Client: My target is a fimbria/pilus periplasmic chaperone from Enterobacteriaceae: IVQTWFDNGDLHIGPENASGVPFISTPPVFRIQPKSGQIVRVVYSQRKALPHDRESVFWFNALQVPPANIGGRQQNKVLVMLRTRIKLFYRPEGIGSPGNLAKKLHITVVRNARKGAGIVISNPQPWYASLSNLSVKVNGTSRELNVDMVPPFSSRTFWIPGNVSANSLNGTVTVTVVNDQGARISERYHVAEG

My starting design is a 90-residue minibinder: MPPIKPKVQQIVAKNLNEAVKLFEKVGYKVKSVEEKEENGEKYYLIELEKEGLPPVKVKLPENQTKPTIITLPELHEKPLSIGKEAEIII

Folding the sequences together gives this model.
Amino acid sequence: IVQTWFDNGDLHIGPENASGVPFISTPPVFRIQPKSGQIVRVVYSQRKALPHDRESVFWFNALQVPPANIGGRQQNKVLVMLRTRIKLFYRPEGIGSPGNLAKKLHITVVRNARKGAGIVISNPQPWYASLSNLSVKVNGTSRELNVDMVPPFSSRTFWIPGNVSANSLNGTVTVTVVNDQGARISERYHVAEG
Amino acid sequence: MPPIKPKVQQIVAKNLNEAVKLFEKVGYKVKSVEEKEENGEKYYLIELEKEGLPPVKVKLPENQTKPTIITLPELHEKPLSIGKEAEIII
Repeated sequence: IVQTWFDNGDLHIGPENASGVPFISTPPVFRIQPKSGQIVRVVYSQRKALPHDRESVFWFNALQVPPANIGGRQQNKVLVMLRTRIKLFYRPEGIGSPGNLAKKLHITVVRNARKGAGIVISNPQPWYASLSNLSVKVNGTSRELNVDMVPPFSSRTFWIPGNVSANSLNGTVTVTVVNDQGARISERYHVAEG
Repeated sequence: MPPIKPKVQQIVAKNLNEAVKLFEKVGYKVKSVEEKEENGEKYYLIELEKEGLPPVKVKLPENQTKPTIITLPELHEKPLSIGKEAEIII
């Protein structure tokens, strides 16, 4: 049996408490037969209004639950089930499709007394910028930063590990995003502190 | 849209070392293991991490009278975009 449901990024949302997410899967629960594929229709339910001018992000979940009593006759057994999560971008009509998302980002540098130096990435586009890599080369030293999506019309700060010294930052930032086809597209930016 | 097949792993482990190997096989790294005792029952509290996900904590009883079921999230590599509706093949 496969259970499906949606969450908003909160991993505590399961099938029993997913009613607040405005998507419906049909069928929501089904049996998988060998060599069979099940078509699952995903529909925006419109129970909750979403912005018309930008993408919204959700996750589709699929979990295959073992039959009742499987493994229940054997002690000292661990079953690991994988909750497959698929990122789901709701893209309203009228905002078009993204081109080269990486080319239209704005990149600046920030400093924080506790965290050191960081890269601020601003996304003025109506689509999520899904970063797969962010590399900073400063004074001949390359650093790769932890990455996350940058939402539409927003900015996010990515901190450089190891607390960069008090010297001015002047360097190259390479941003890699994933496009609609799953391809990784990179752009290089030059950054300098004020 | 290409077909999406959920991964179902039924992996049997008999002890902590085998359980750790199971977690590593599915791409998780063990960050910490704490041995704890509550109400006379000993268990391991295991913190796991995987790139792109928040840390996950799981509880593994040391004396298992029933199978222990652990559900771990796994992010599918390709996202979906949807206007009104879409189809997924599972």

What does the site look like?

Consultant: It is mostly strands. The binder's strands 1 and 5 lie along target Lys77 to Arg85, strand 6 continues along target Lys87 to Arg91, and strand 7 pairs with target Gln38 to Val42. All structures and binding outcomes here are computed, and none has been measured.

Client: Does the binder gain or lose affinity with K78Q?

Consultant: It gains predicted affinity and becomes the running best. In a binder loop, Lys78 only grazes target Ile86, whereas Gln78 rests against target Gln181 and Gly182. Binder Glu77 also gains a salt bridge to target Arg184, which removing a nearby positive charge may encourage.

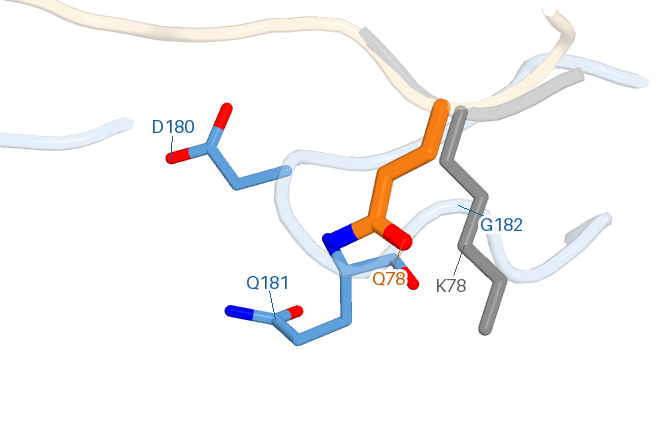
K78Q, with the old side chain gray, the new one orange, and target Asp180, Gln181 and Gly182 blue. The close-ups each come from a single predicted structure, whose polar contacts are dashed; the text follows the consensus of the predictions, so the two can differ.

Client: How does I82V rank against the running best?

Consultant: Below it in predicted binding. This strand 6 position keeps its backbone hydrogen bonds and its contacts with target Phe23 and Leu88, but no longer reaches target Val42 and Val43. One carbon shorter, valine probably underfills this hydrophobic spot.

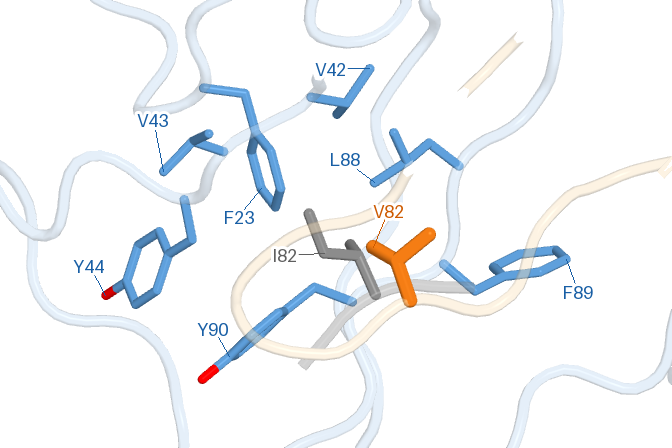
I82V among target Phe23, Val42, Val43 and Leu88.

Client: Should I prioritize a candidate with P6Y, V8T and T65H?

Consultant: No, predicted binding falls. In binder strand 1, Tyr6 trades proline's contact with target Gln64 for target Thr84 and Ile86, while Thr8 loosens valine's hold on that glutamine. Binder loop residue 65 stays peripheral. The pose shifts and binder Lys7 loses its backbone bond to target Leu82, but no single mutation can be blamed.

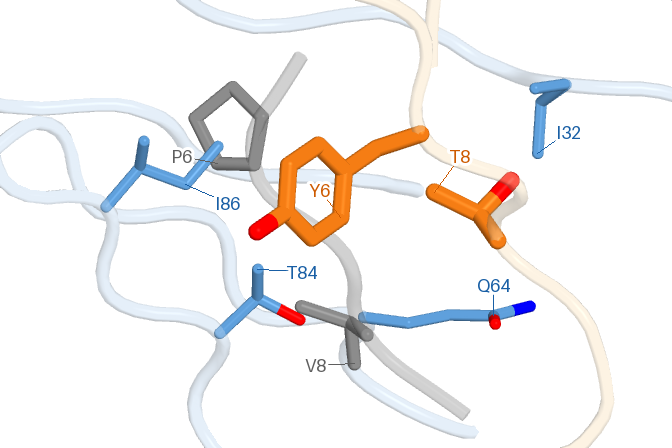
P6Y and V8T near target Gln64, Thr84 and Ile86, with the old binder laid onto the new pose.

Client: What would you expect P54W, I82Y and I89D to do to binding strength?

Consultant: Probably weaken it greatly. The binder moves, its loop residue 54 going from target Leu11 to Asn146, and its residue 89 from target Gly37 to Ile39. Binder Tyr82 loses isoleucine's hydrophobic packing and the backbone bond to target Phe89. The ring may be too large, though the other mutations could contribute.

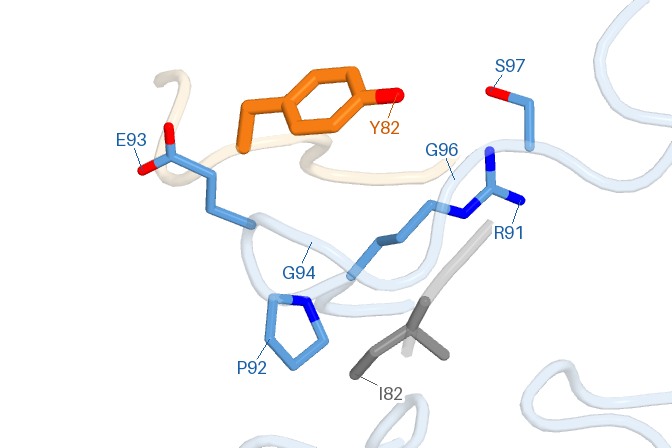
I82Y near target Arg91, Pro92 and Glu93, with the old binder laid onto the new pose.

Client: Would E62K, L75Y and I88F destabilise the complex?

Consultant: Yes, the predicted loss is large. Binder residue 62 still just brushes target Asn76. Binder Tyr75 adds a hydrogen bond to its contact with target Arg85, and binder Phe88 reaches target Val42 and Leu88 besides Phe60. These local gains don't explain the result, although elsewhere the binder's Met1, Lys7 and Pro54 lose contacts.

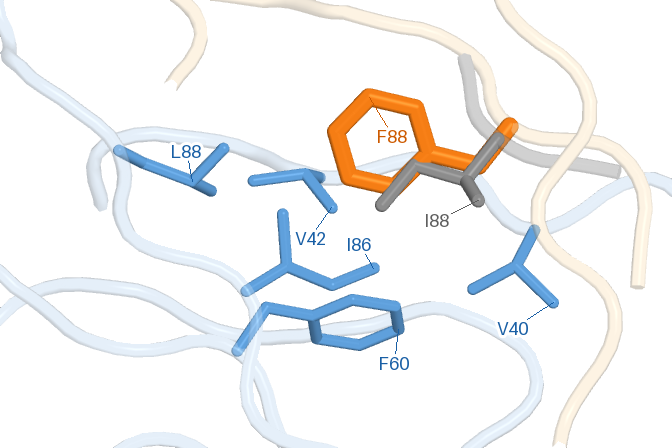
I88F beside target Val40, Val42, Phe60 and Leu88.

Client: Is affinity gained or lost with P6N, L72I and H76E?

Consultant: Much is lost in the prediction, and the pose shifts. Binder residue 6 leaves target Gln64 to hydrogen-bond with Thr84. Binder Ile72 swaps target Val80 for Leu82 and drops the backbone bond to Met81. Binder Glu76 keeps neither histidine's backbone bond to target Arg85 nor its contact with Ile86. Disrupted pairing along strand 5 is a plausible joint cause.

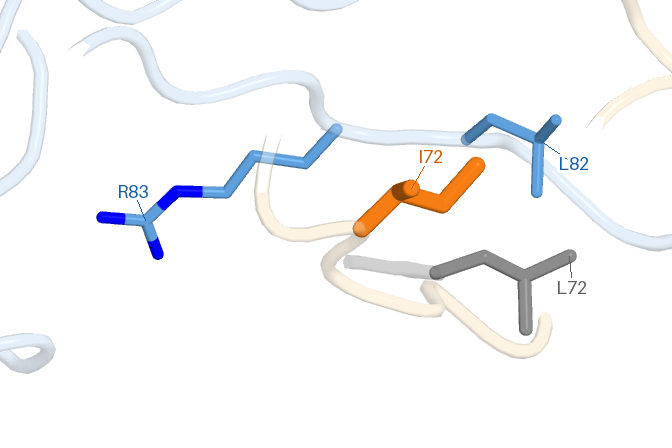
L72I by target Leu82 and Arg83, with the old binder laid onto the new pose.

Client: Where does a candidate with I11L and Q64P rank?

Consultant: Above the running best in predicted binding, so both mutations carry forward. The backbone of binder residue 11 now bonds to target Val80 instead of Val78. In a binder loop, Pro64 replaces glutamine's backbone bond to target Asn76 with packing against Gln75 and Asn76. Strand 1 may sit better, or proline may steady the loop; the effects aren't separated.

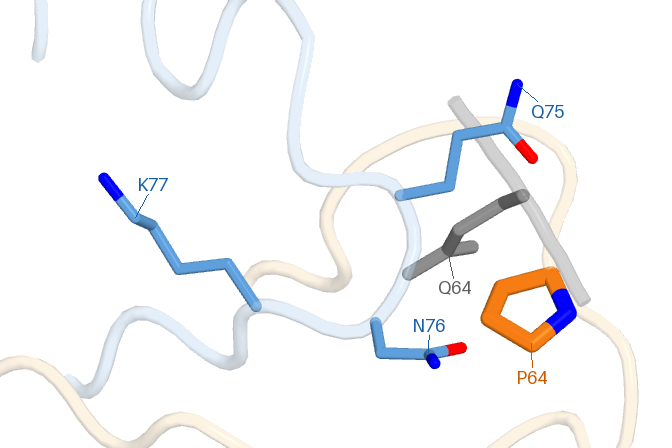
Q64P beside target Gln75, Asn76 and Lys77.

Client: Is I88Y worth prioritizing?

Consultant: No, modelled binding falls. In binder strand 7, Ile88 nestles against target Val42, Phe60 and Ile86. Tyrosine keeps the backbone bond to target Val40, but of those packing partners retains only Val42. Binder Ile82 loses contacts too, so the bulky, polar-tipped ring may disturb the patch they share.

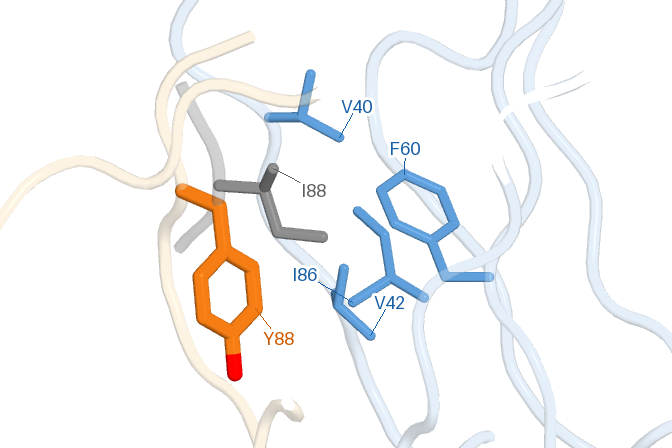
I88Y among target Val40, Val42, Phe60 and Ile86.

Client: What, if anything, should L11F do to binding?

Consultant: Probably nothing, by the prediction, so binder Leu11 stays. Phenylalanine preserves the backbone bond to target Val80 and adds contact with target Leu82. Strand pairing may matter more here than extra side-chain surface.

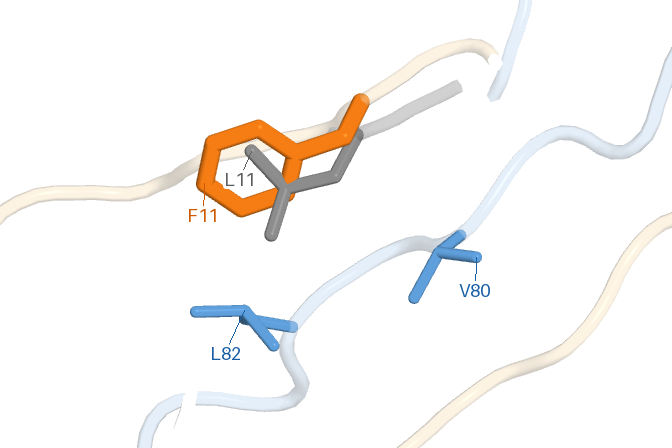
L11F next to target Val80 and Leu82.

Client: Would you expect E51M to destabilise the complex?

Consultant: No, computed stability is about the same, and the running best stands. Both side chains merely skim target Asn146 and Val147, with methionine also near target Ser132. This binder loop position seems too peripheral for the lost charge to matter.

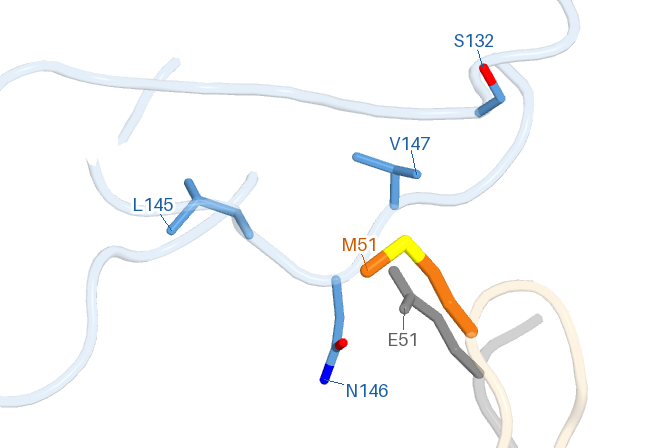
E51M near target Ser132, Asn146 and Val147.

Client: Does L72V gain or lose affinity?

Consultant: It loses a great deal of predicted affinity. Binder strand 5 keeps its backbone bonds to target Met81 and Arg83, but valine lacks leucine's contact with target Val80. As the only mutation, it suggests that leucine's reach matters even when the pairing survives.

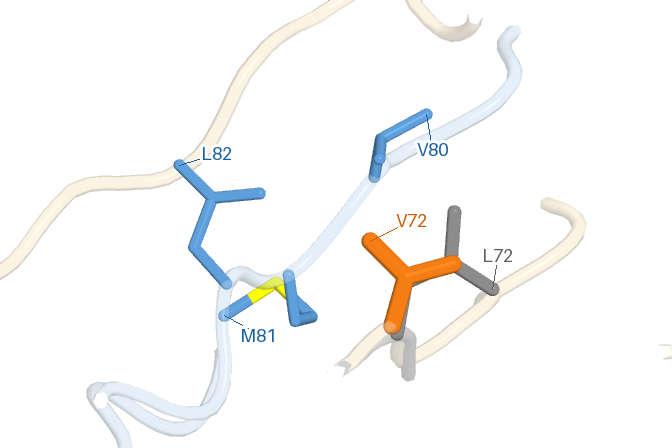
L72V alongside target Val80, Met81 and Leu82.

Client: How do V12I, K14D and G83N together compare with the running best?

Consultant: They rank above it in predicted binding, and all are kept. Binder Ile12 extends valine's packing from target Lys77 to Leu79 as well. Binder Lys14 only hovers near target Lys77, whereas Asp14 forms a salt bridge with it. Binder loop residue 83 stays in light contact around target Arg91. Complementary charge and added hydrophobic contact could both help, but neither is isolated.

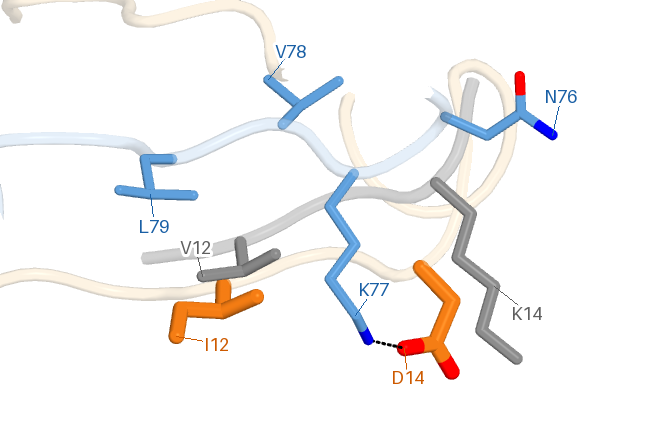
V12I and K14D beside target Asn76, Lys77 and Leu79.

Client: Should S81P be a priority when I choose what to make?

Consultant: No, predicted binding falls sharply. Binder Ser81 hardly meets target Phe89 and Arg91; proline presses against that arginine, but the pose shifts and strand 1 contacts rearrange. Proline lacks an amide hydrogen and restricts the backbone, which probably suits strand 6 poorly.

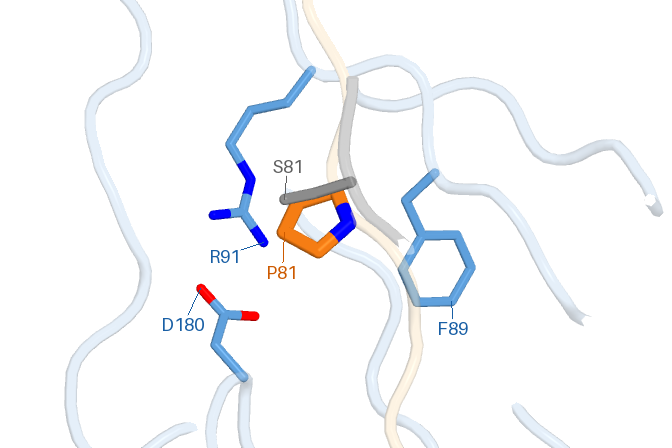
S81P near target Phe89, Arg91 and Asp180, with the old binder laid onto the new pose.

Client: What effect on binding strength do you expect from E74V?

Consultant: Essentially none is predicted, so it isn't adopted. Either residue in binder strand 5 makes backbone bonds to target Arg83 and Arg85. Valine adds packing against target Leu82 and Thr84 without evident benefit, suggesting that this position works mainly through its backbone.

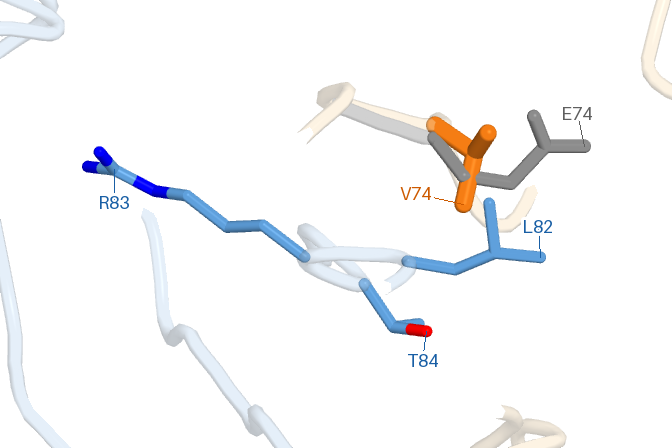
E74V alongside target Leu82, Arg83 and Thr84.

Client: Would S81P with I89E make the complex less stable?

Consultant: Yes, far less stable as modelled. Binder Pro81 again leans on target Arg91, and binder residue 89 moves from target Gly37 to Ile39. The pose shifts, and binder Lys7 loses its hydrogen bond to target Thr84. S81P alone already gives a large predicted loss, so the part played by I89E is unclear.

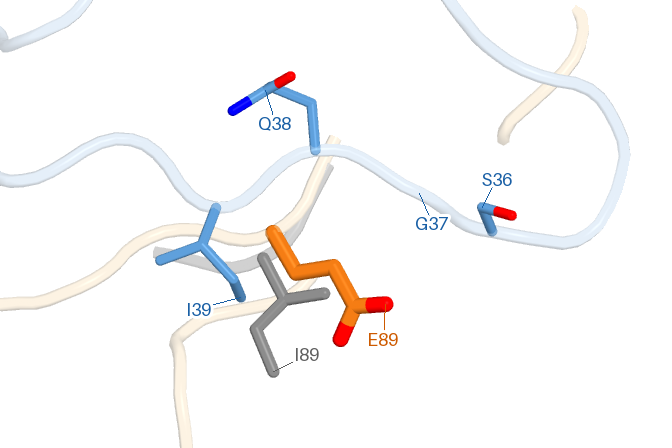
I89E near target Gly37, Gln38 and Ile39, with the old binder laid onto the new pose.

Client: Does pairing E74V with E77D gain or lose affinity?

Consultant: Neither; predicted affinity is conserved, and the running best stays. Binder Val74 again adds contact with target Leu82 and Thr84. In the following loop, the shorter Asp77 gives up glutamate's salt bridge to target Arg184. Since E74V alone is also neutral, that bridge appears dispensable here.

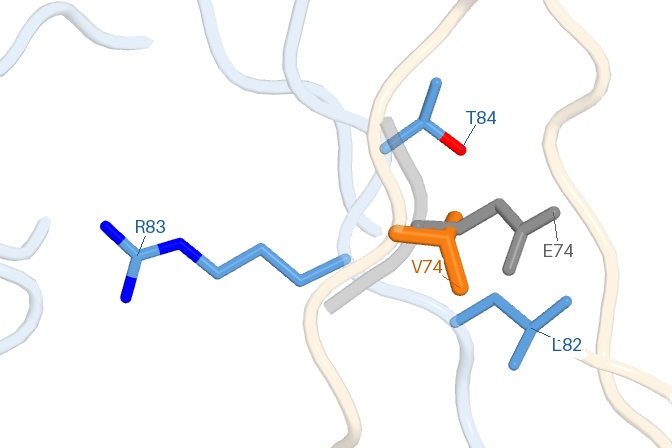
E74V, from the candidate that also carries E77D, by target Leu82, Arg83 and Thr84.

Client: Where should I rank F23W?

Consultant: Far below the running best in predicted binding. The binder's Phe23, in helix 1, sits against target Val80, which tryptophan scarcely contacts. Binder Leu60 also loses target Val78. The larger ring probably fits poorly where the helix meets this target strand.

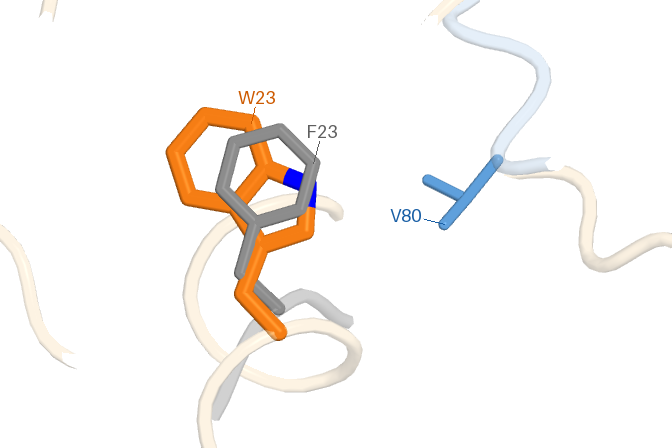
Binder mutation F23W beside target Val80.

Client: Which design is best overall?

Consultant: The one carrying K78Q, I11L, Q64P, V12I, K14D and G83N: MPPIKPKVQQLIADNLNEAVKLFEKVGYKVKSVEEKEENGEKYYLIELEKEGLPPVKVKLPENPTKPTIITLPELHEQPLSINKEAEIII

Its predicted binding is far better than the starting design's, and its interface is modelled with confidence.

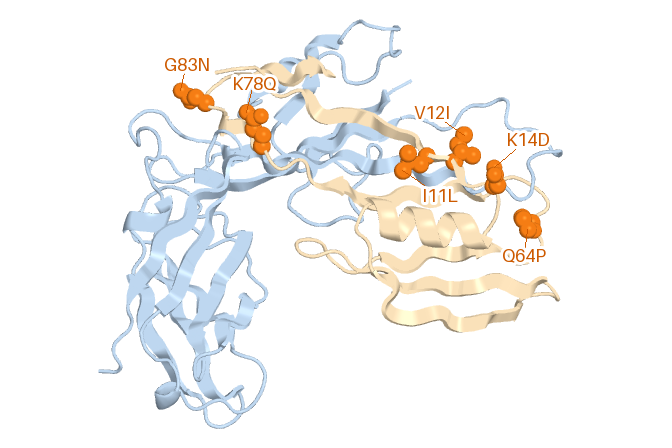
The final complex, with the target pale blue, the binder pale orange and side chains that differ from the start as orange spheres.

Client: What does this target want from a binder?

Consultant: The predictions favor extensive backbone pairing through binder strands 1, 5, 6 and 7, supported by closely fitted hydrophobic side chains. Binder Leu72 and Phe23 cover target Val80, while binder Ile82 and Ile88 fill the patch around target Val42. Size appears to matter in both directions: avoid valine at binder positions 72 and 82, tryptophan at 23 and tyrosine at 88. Keep proline out of binder position 81.

Around that core, the predictions favor binder Gln78 against target Gln181 and Gly182, and binder Leu11 together with loop Pro64. They also favor the binder's Ile12, Asp14 and Asn83 as a set, which places a hydrophobic group by target Leu79 and an acid by target Lys77. Binder positions 11, 51 and 74 tolerate phenylalanine, methionine and valine respectively, but the extra hydrophobic surface brings no predicted gain.